# A nanobody against a DUF1841 family protein

The target was a DUF1841 family protein from Nitrospinota.

Target sequence: MDFDKESQQRILRVAADKNEGRPTEELDERIARVLELHPEFDSIWEEGDMASIPREINGMIVNPFVHTVLHVIIDRQLQVGDPDYIAAAHTRLTEQGMDSHEALHAIIAIYANLHFAGTRKSTQFDSLDYETQVNSLAYKTE

Starting nanobody, numbered sequentially along the chain: DVQLQASGGGSVQAGGSLRLSCVASQNIYIFLGLGWYRQVPGSQRERVALIDFMNTFYAGSVEGRFTISRDNAKNSIYLQMNNLKPEDSAVYYCRAGWRLSYWGQGTQVTVSS

Predicted structure:
């Protein structure tokens, strides 16, 4: 899934149809699961194209479209088990006491920083740096 | 537990500059919801500046004068404050987290006219 207008329209359609049963397409089912993680976005999807504008939600700035795409990307990595260190990191963080959704956000933050830095520099996604940073994730409860 | 240590406060004359720093005990890039807040006694804590991987947001009263930034290698976020005014006097706090909020100890900024 990409950060383009086609992906935006697909997310808006899945959000509009959420009460019509489970989607049949694998990607649309993934979007639907991801949308359930962020019910605070539900009313925003009704705004159509305006849903892709950064805004303040719960004292944080977020682009709901970009955030949702990032969740879809990480959800796929987890489900497929590729890269394999993503599932390992999510399990490690949750076993260390991190909330499961916050653990997804930690991985998302690493992915997003690498992706958007690479886009600005017109460089390839640095998979070695992704692995290194994900493997360094840890959570302390004390 | 995430620990945040804010520093860099002090007293300055109006028109002066200060740079606040906030160092996290864990990798700062694992947190969404990074930002700076301030509080005057008797008032609610107000948002000053927010940062994520693509976006910054500033309160209208500080836009153009304050700049938020981060250095992931140093687990730090910064607030560069220029052209300070007496109404900027407050205790400044850094924050991290999305579902759970982690707050630093405050650092006092005092701007005299």

All structures and effects on binding were computed rather than measured, and are best read as plausible estimates.

## The aromatic and aliphatic contacts of CDR3 and CDR2

The first mutant carried W98F in CDR3, where the tryptophan lay against target H38, F41, M60, V62, H67 and H105. It was predicted to perform on par with the starting design, which remained the baseline. Phenylalanine kept those partners and added target I57, so a smaller ring apparently sufficed in this pose.

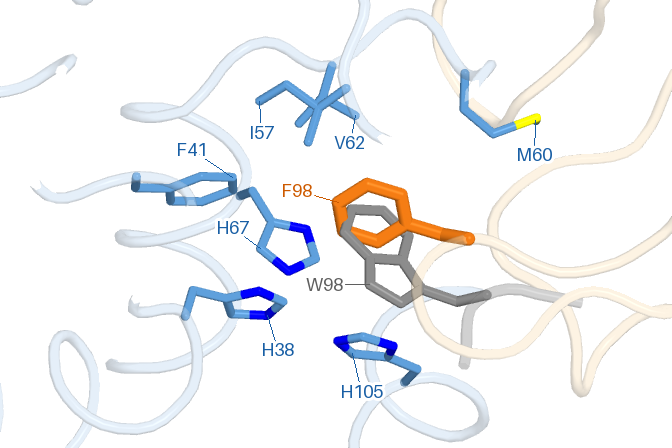
W98F near target H38, F41, M60 and H105, with the old side chain gray, the new one orange and target residues blue. These views use one predicted model apiece and draw its polar contacts as dashes; some don't hold up in repeat predictions, and the text doesn't count them.

F53N replaced a CDR2 ring that rested on the target's helical residues V66, L70, A112, N113 and F116. The prediction was for weakened binding relative to the baseline. No reliable pose emerged, but a small amide was probably a poor substitute on this largely nonpolar patch.

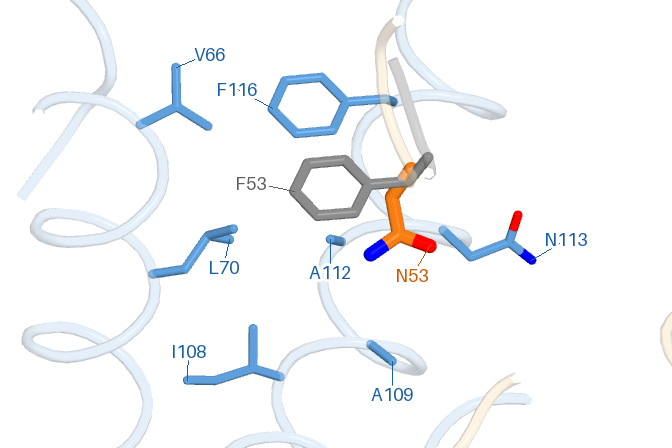
F53N near target V66, L70, N113 and F116.

F53W offered the same patch a larger ring. This mutant's modelled hold on the target was far weaker, and its placement was also uncertain. Together, the two mutations suggested a site sensitive to size and shape as well as polarity.

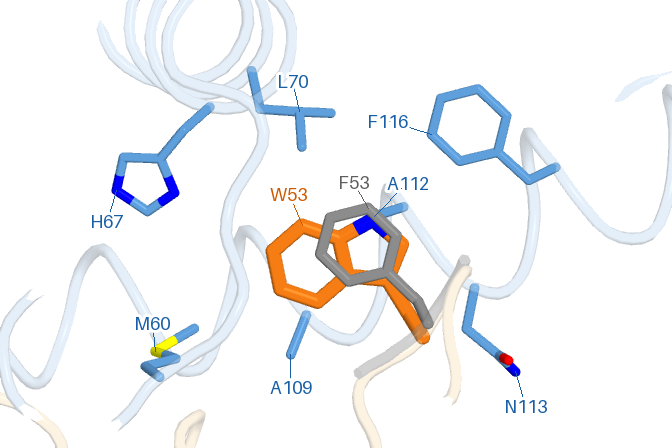
F53W near target H67, L70, A112 and F116.

F57V shortened a CDR2 side chain that touched target I61. Predicted binding was about the same, and the mutation was not kept. Valine still reached I61, implying that this contact did not require a ring.

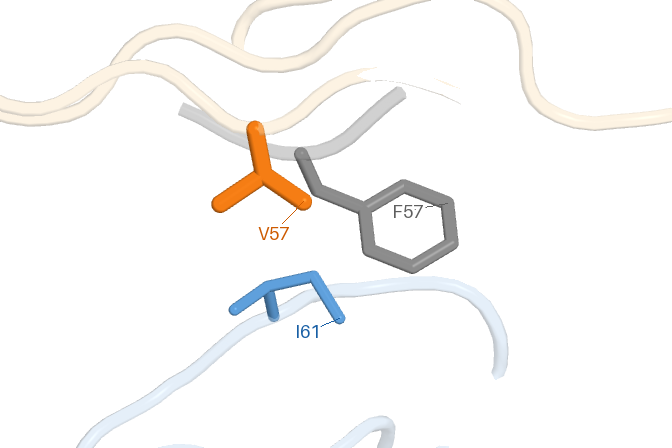
F57V beside target I61.

L50G removed the CDR2 side chain that leaned on M60 and I61 in a target strand. Modelling suggested poorer binding and gave no dependable pose. Lost nonpolar contact or a looser backbone could have been responsible.

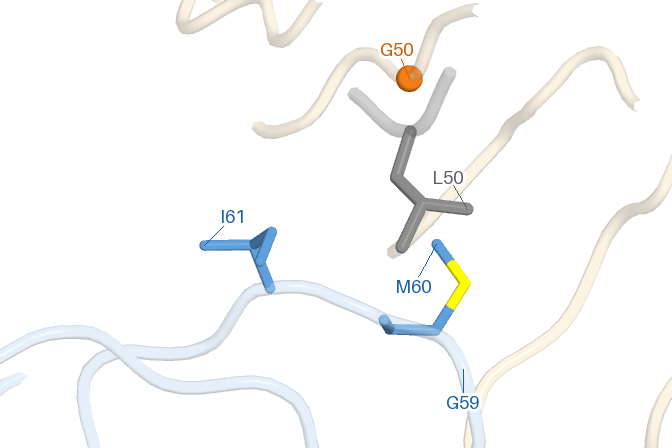
L50G near target G59, M60 and I61.

## CDR2 near target P54, and CDR3 near target H105

N55D introduced a negative charge in CDR2, where the asparagine only grazed target loop residue P54. The mutant was predicted to perform better and became the baseline. The binder shifted, settling D55 against P54, while its S25 and Q26 formed hydrogen bonds to target E142. The aspartate made no salt bridge, so the gain may have come from the repositioning.

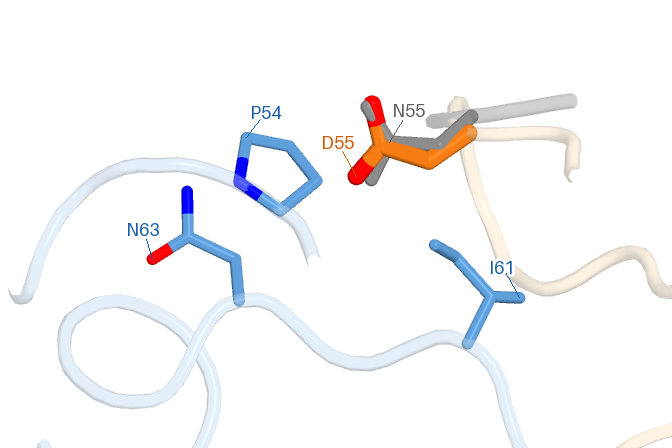
N55D near target P54, I61 and N63.

R99F replaced a CDR3 arginine that formed a salt bridge with target D99, hydrogen-bonded to H101 and E102, and touched H105. Binding was judged in the prediction to be greatly weakened. The mutant could not be placed reliably, but losing a positive charge beside acidic residues was a likely cause.

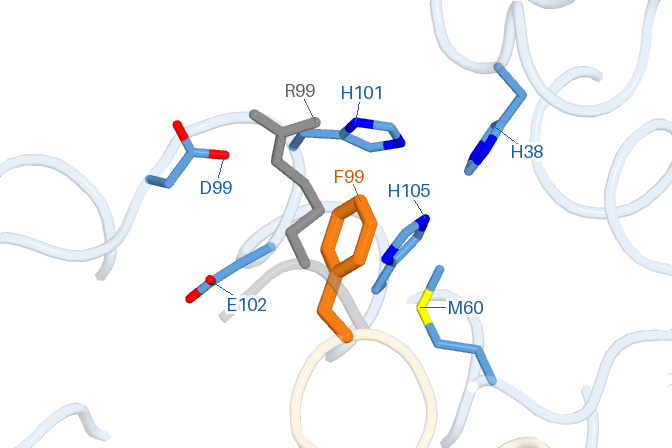
R99F near target D99, H101, E102 and H105.

W98F was tried again on the N55D baseline, where the tryptophan touched target M60, V62, H67 and H105 and made a backbone hydrogen bond to E102. The binder's computed hold was far weaker. Phenylalanine lost both H67 and that bond, suggesting that the shifted pose depended more on the larger ring than the original had.

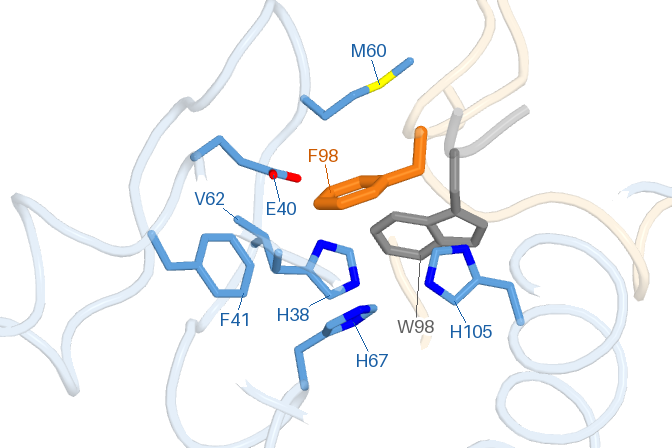
W98F near target M60, V62, H67 and H105.

## Along the target strand at M60 and I61

L34D changed a CDR1 leucine that had no consistent contact with the target. Expected binding was about the same, and the baseline stood. Aspartate reached target M60, and binder G33 made a backbone hydrogen bond with I61. The binder's bonds to target E142 disappeared, however, perhaps cancelling those gains.

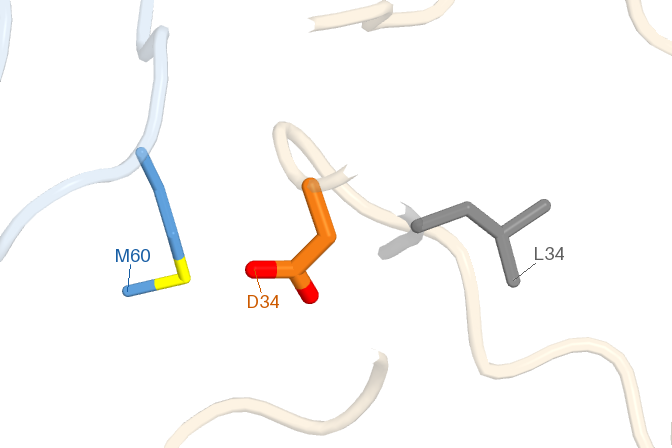
L34D beside target M60.

F57L put leucine in place of the CDR2 ring lying on target I61. Modelling suggested better binding, and F57L joined N55D in the baseline. The pose moved again: L57 touched target R55 as well as I61, and binder I30 gained target I110 and L137. Leucine may have allowed a better fit along the strand. Valine had been tried on an earlier baseline, so the two could not be compared directly.

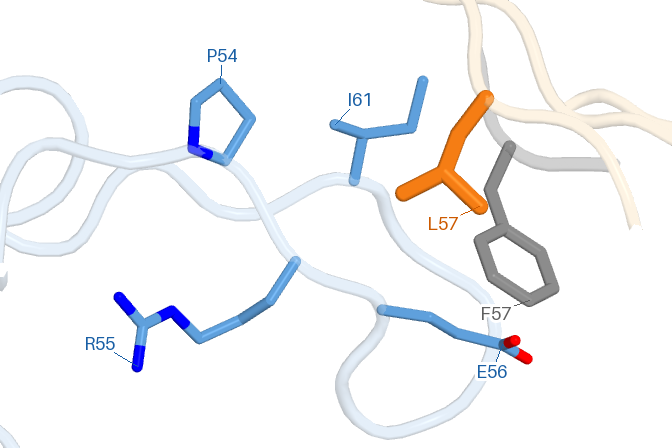
F57L near target P54, R55, E56 and I61.

## The CDR1 and CDR3 surfaces

Y29N altered a CDR1 tyrosine that lay against target N113 and made a backbone hydrogen bond to it. The mutant was predicted to perform far better and was carried forward as the baseline. Asparagine kept both interactions and added hydrogen bonds to target Q133 and, backbone to backbone, to I110. Binder L32 also reached target H67, and binder W98 reached target I57. A compact amide probably suited this partly polar site and let the loop approach closely.

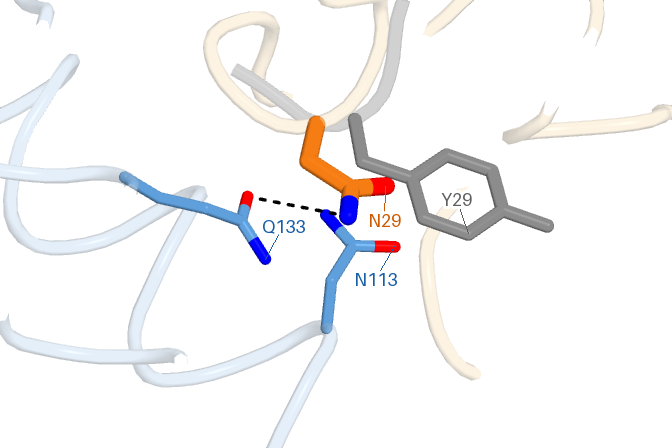
Y29N near target N113 and Q133.

R99F was repeated on this baseline, where the arginine touched and hydrogen-bonded to target H101 and formed its salt bridge with E102. The prediction was again for greatly weakened binding. The ring lay against H101, E102 and H105, but such packing apparently could not replace the polar interactions.

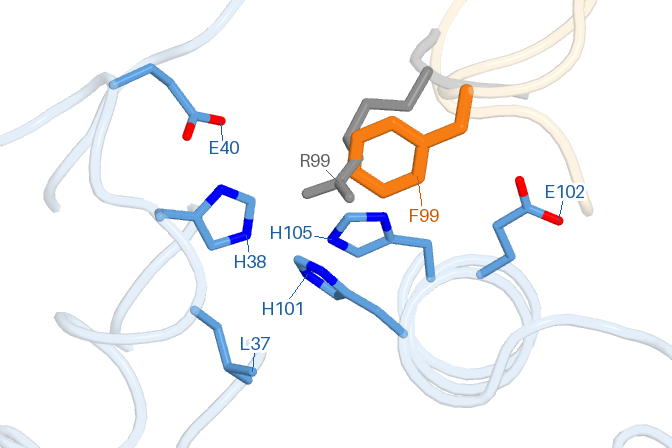
R99F near target H38, H101, E102 and H105.

G33Y added a large ring to CDR1, where glycine only brushed target M60. The mutant's modelled hold was far weaker. Tyrosine contacted target M60 and V62, but binder N29 lost its bonds to target I110 and N113, and binder N27 its bond to Q133. The added bulk probably pushed CDR1 out of position.

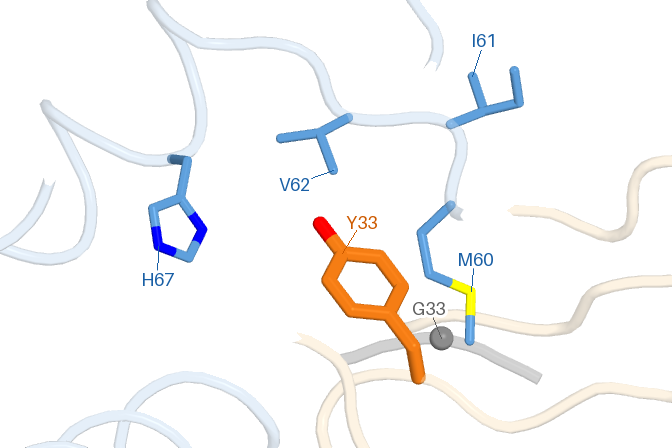
G33Y near target M60, I61, V62 and H67.

G97F enlarged a CDR3 glycine that also made only glancing contact with target M60. Predicted binding was far weaker. The ring settled on M60, but binder W98 lost target H38, binder L32 lost H67, and binder N29 lost its bond to I110. Making room for it seemed to disturb both loops.

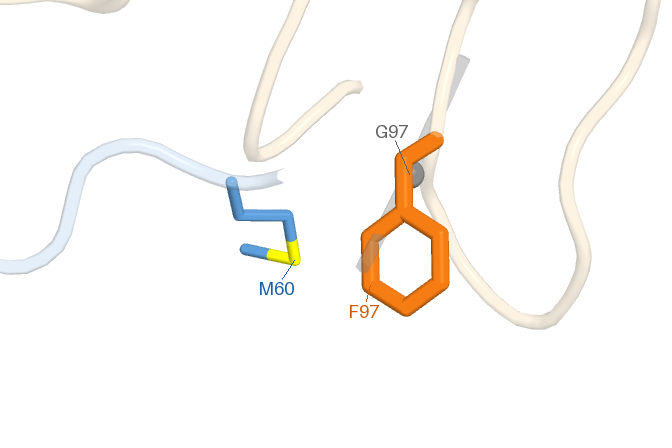
G97F beside target M60.

Y102W exchanged aromatic residues at the end of CDR3, where tyrosine scarcely reached target Y139. Modelling suggested essentially unchanged binding, and the baseline was retained. Tryptophan touched Y139 just as lightly, as might be expected of a peripheral position.

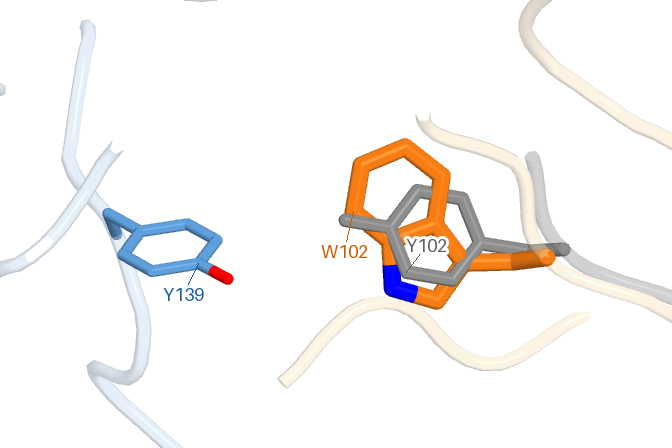
Y102W beside target Y139.

G97S placed a small polar side chain at the CDR3 glycine bordering target M60. The mutant was predicted to perform far worse than the baseline. Serine found no stable partner, and the binder's W98 and L32 again lost target H38 and H67, respectively. Since small and large replacements both fared badly, the loop may have needed a backbone shape or tight spacing that glycine allowed.

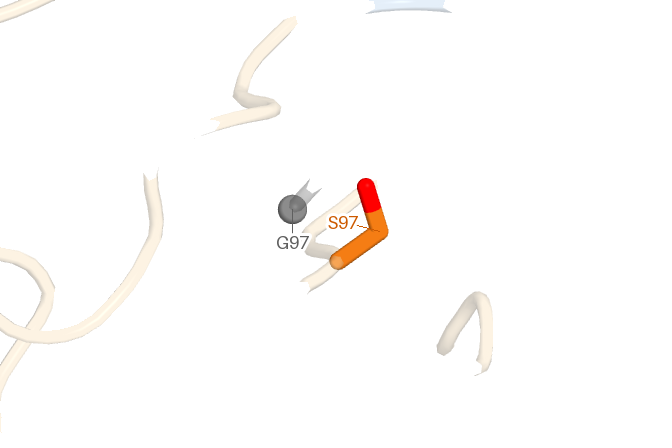
G97S, with no target residue close enough to be drawn.

N29F replaced the CDR1 asparagine that hydrogen-bonded to target I110, N113 and Q133. Binding was computed to be greatly weakened relative to the baseline. Phenylalanine lost those bonds and merely skimmed target A109, while binder N27 let go of Q133. As with the original tyrosine, a bulky ring seemed less suited to this site than the amide.

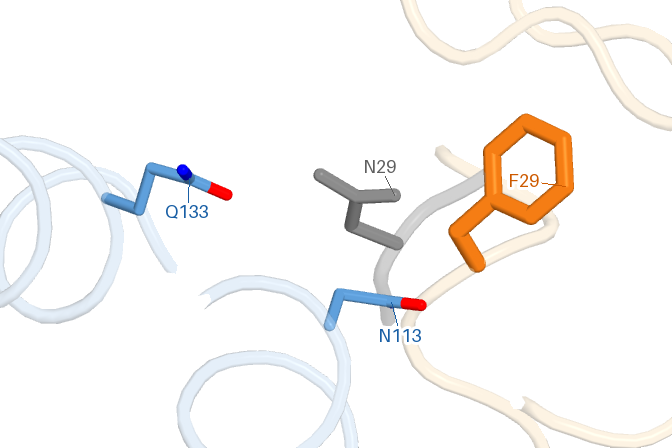
N29F near target N113 and Q133.

## The interface as a whole

The best design combined Y29N, N55D and F57L. It was predicted to bind far better than the starting nanobody, and its interface was modelled with confidence.

Final sequence: DVQLQASGGGSVQAGGSLRLSCVASQNINIFLGLGWYRQVPGSQRERVALIDFMDTLYAGSVEGRFTISRDNAKNSIYLQMNNLKPEDSAVYYCRAGWRLSYWGQGTQVTVSS

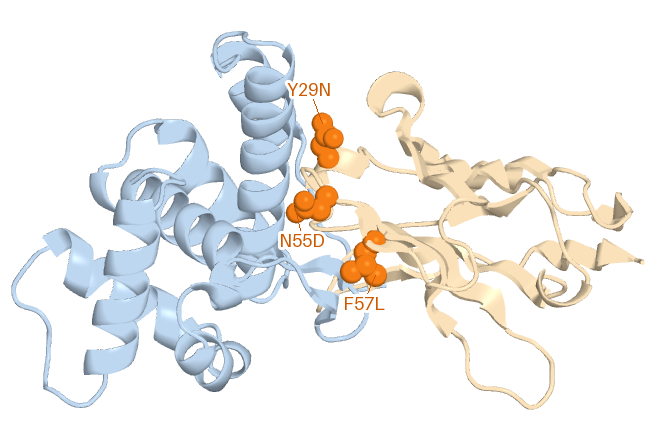
The final complex, with the target pale blue, the binder pale orange and the side chains changed by Y29N, N55D and F57L as orange spheres.

The predictions favored a binder built around two aromatic anchors: F53 on the target's helical patch of V66, L70 and F116, and W98 among target H38, F41, M60, V62, H67 and H105. Along the target's M60 and I61 strand, they favored leucines at binder positions 50 and 57, with aspartate at 55 beside target P54. The polar sites called for asparagine at binder position 29, near target N113 and Q133, and arginine at 99, near target H101 and E102.

On the binder, the predictions argued against aromatic rings at 29, 33 and 99, against asparagine or tryptophan at 53, and against removing the side chain at 50. Glycine was preferred at 33 and 97, where filling space beside target M60 cost contacts elsewhere. Positions 34 and 102 tolerated the mutations tried without benefit. Phenylalanine at 98 was acceptable in the starting pose but costly after the binder shifted, so a tolerance predicted on one baseline could not be assumed on the next.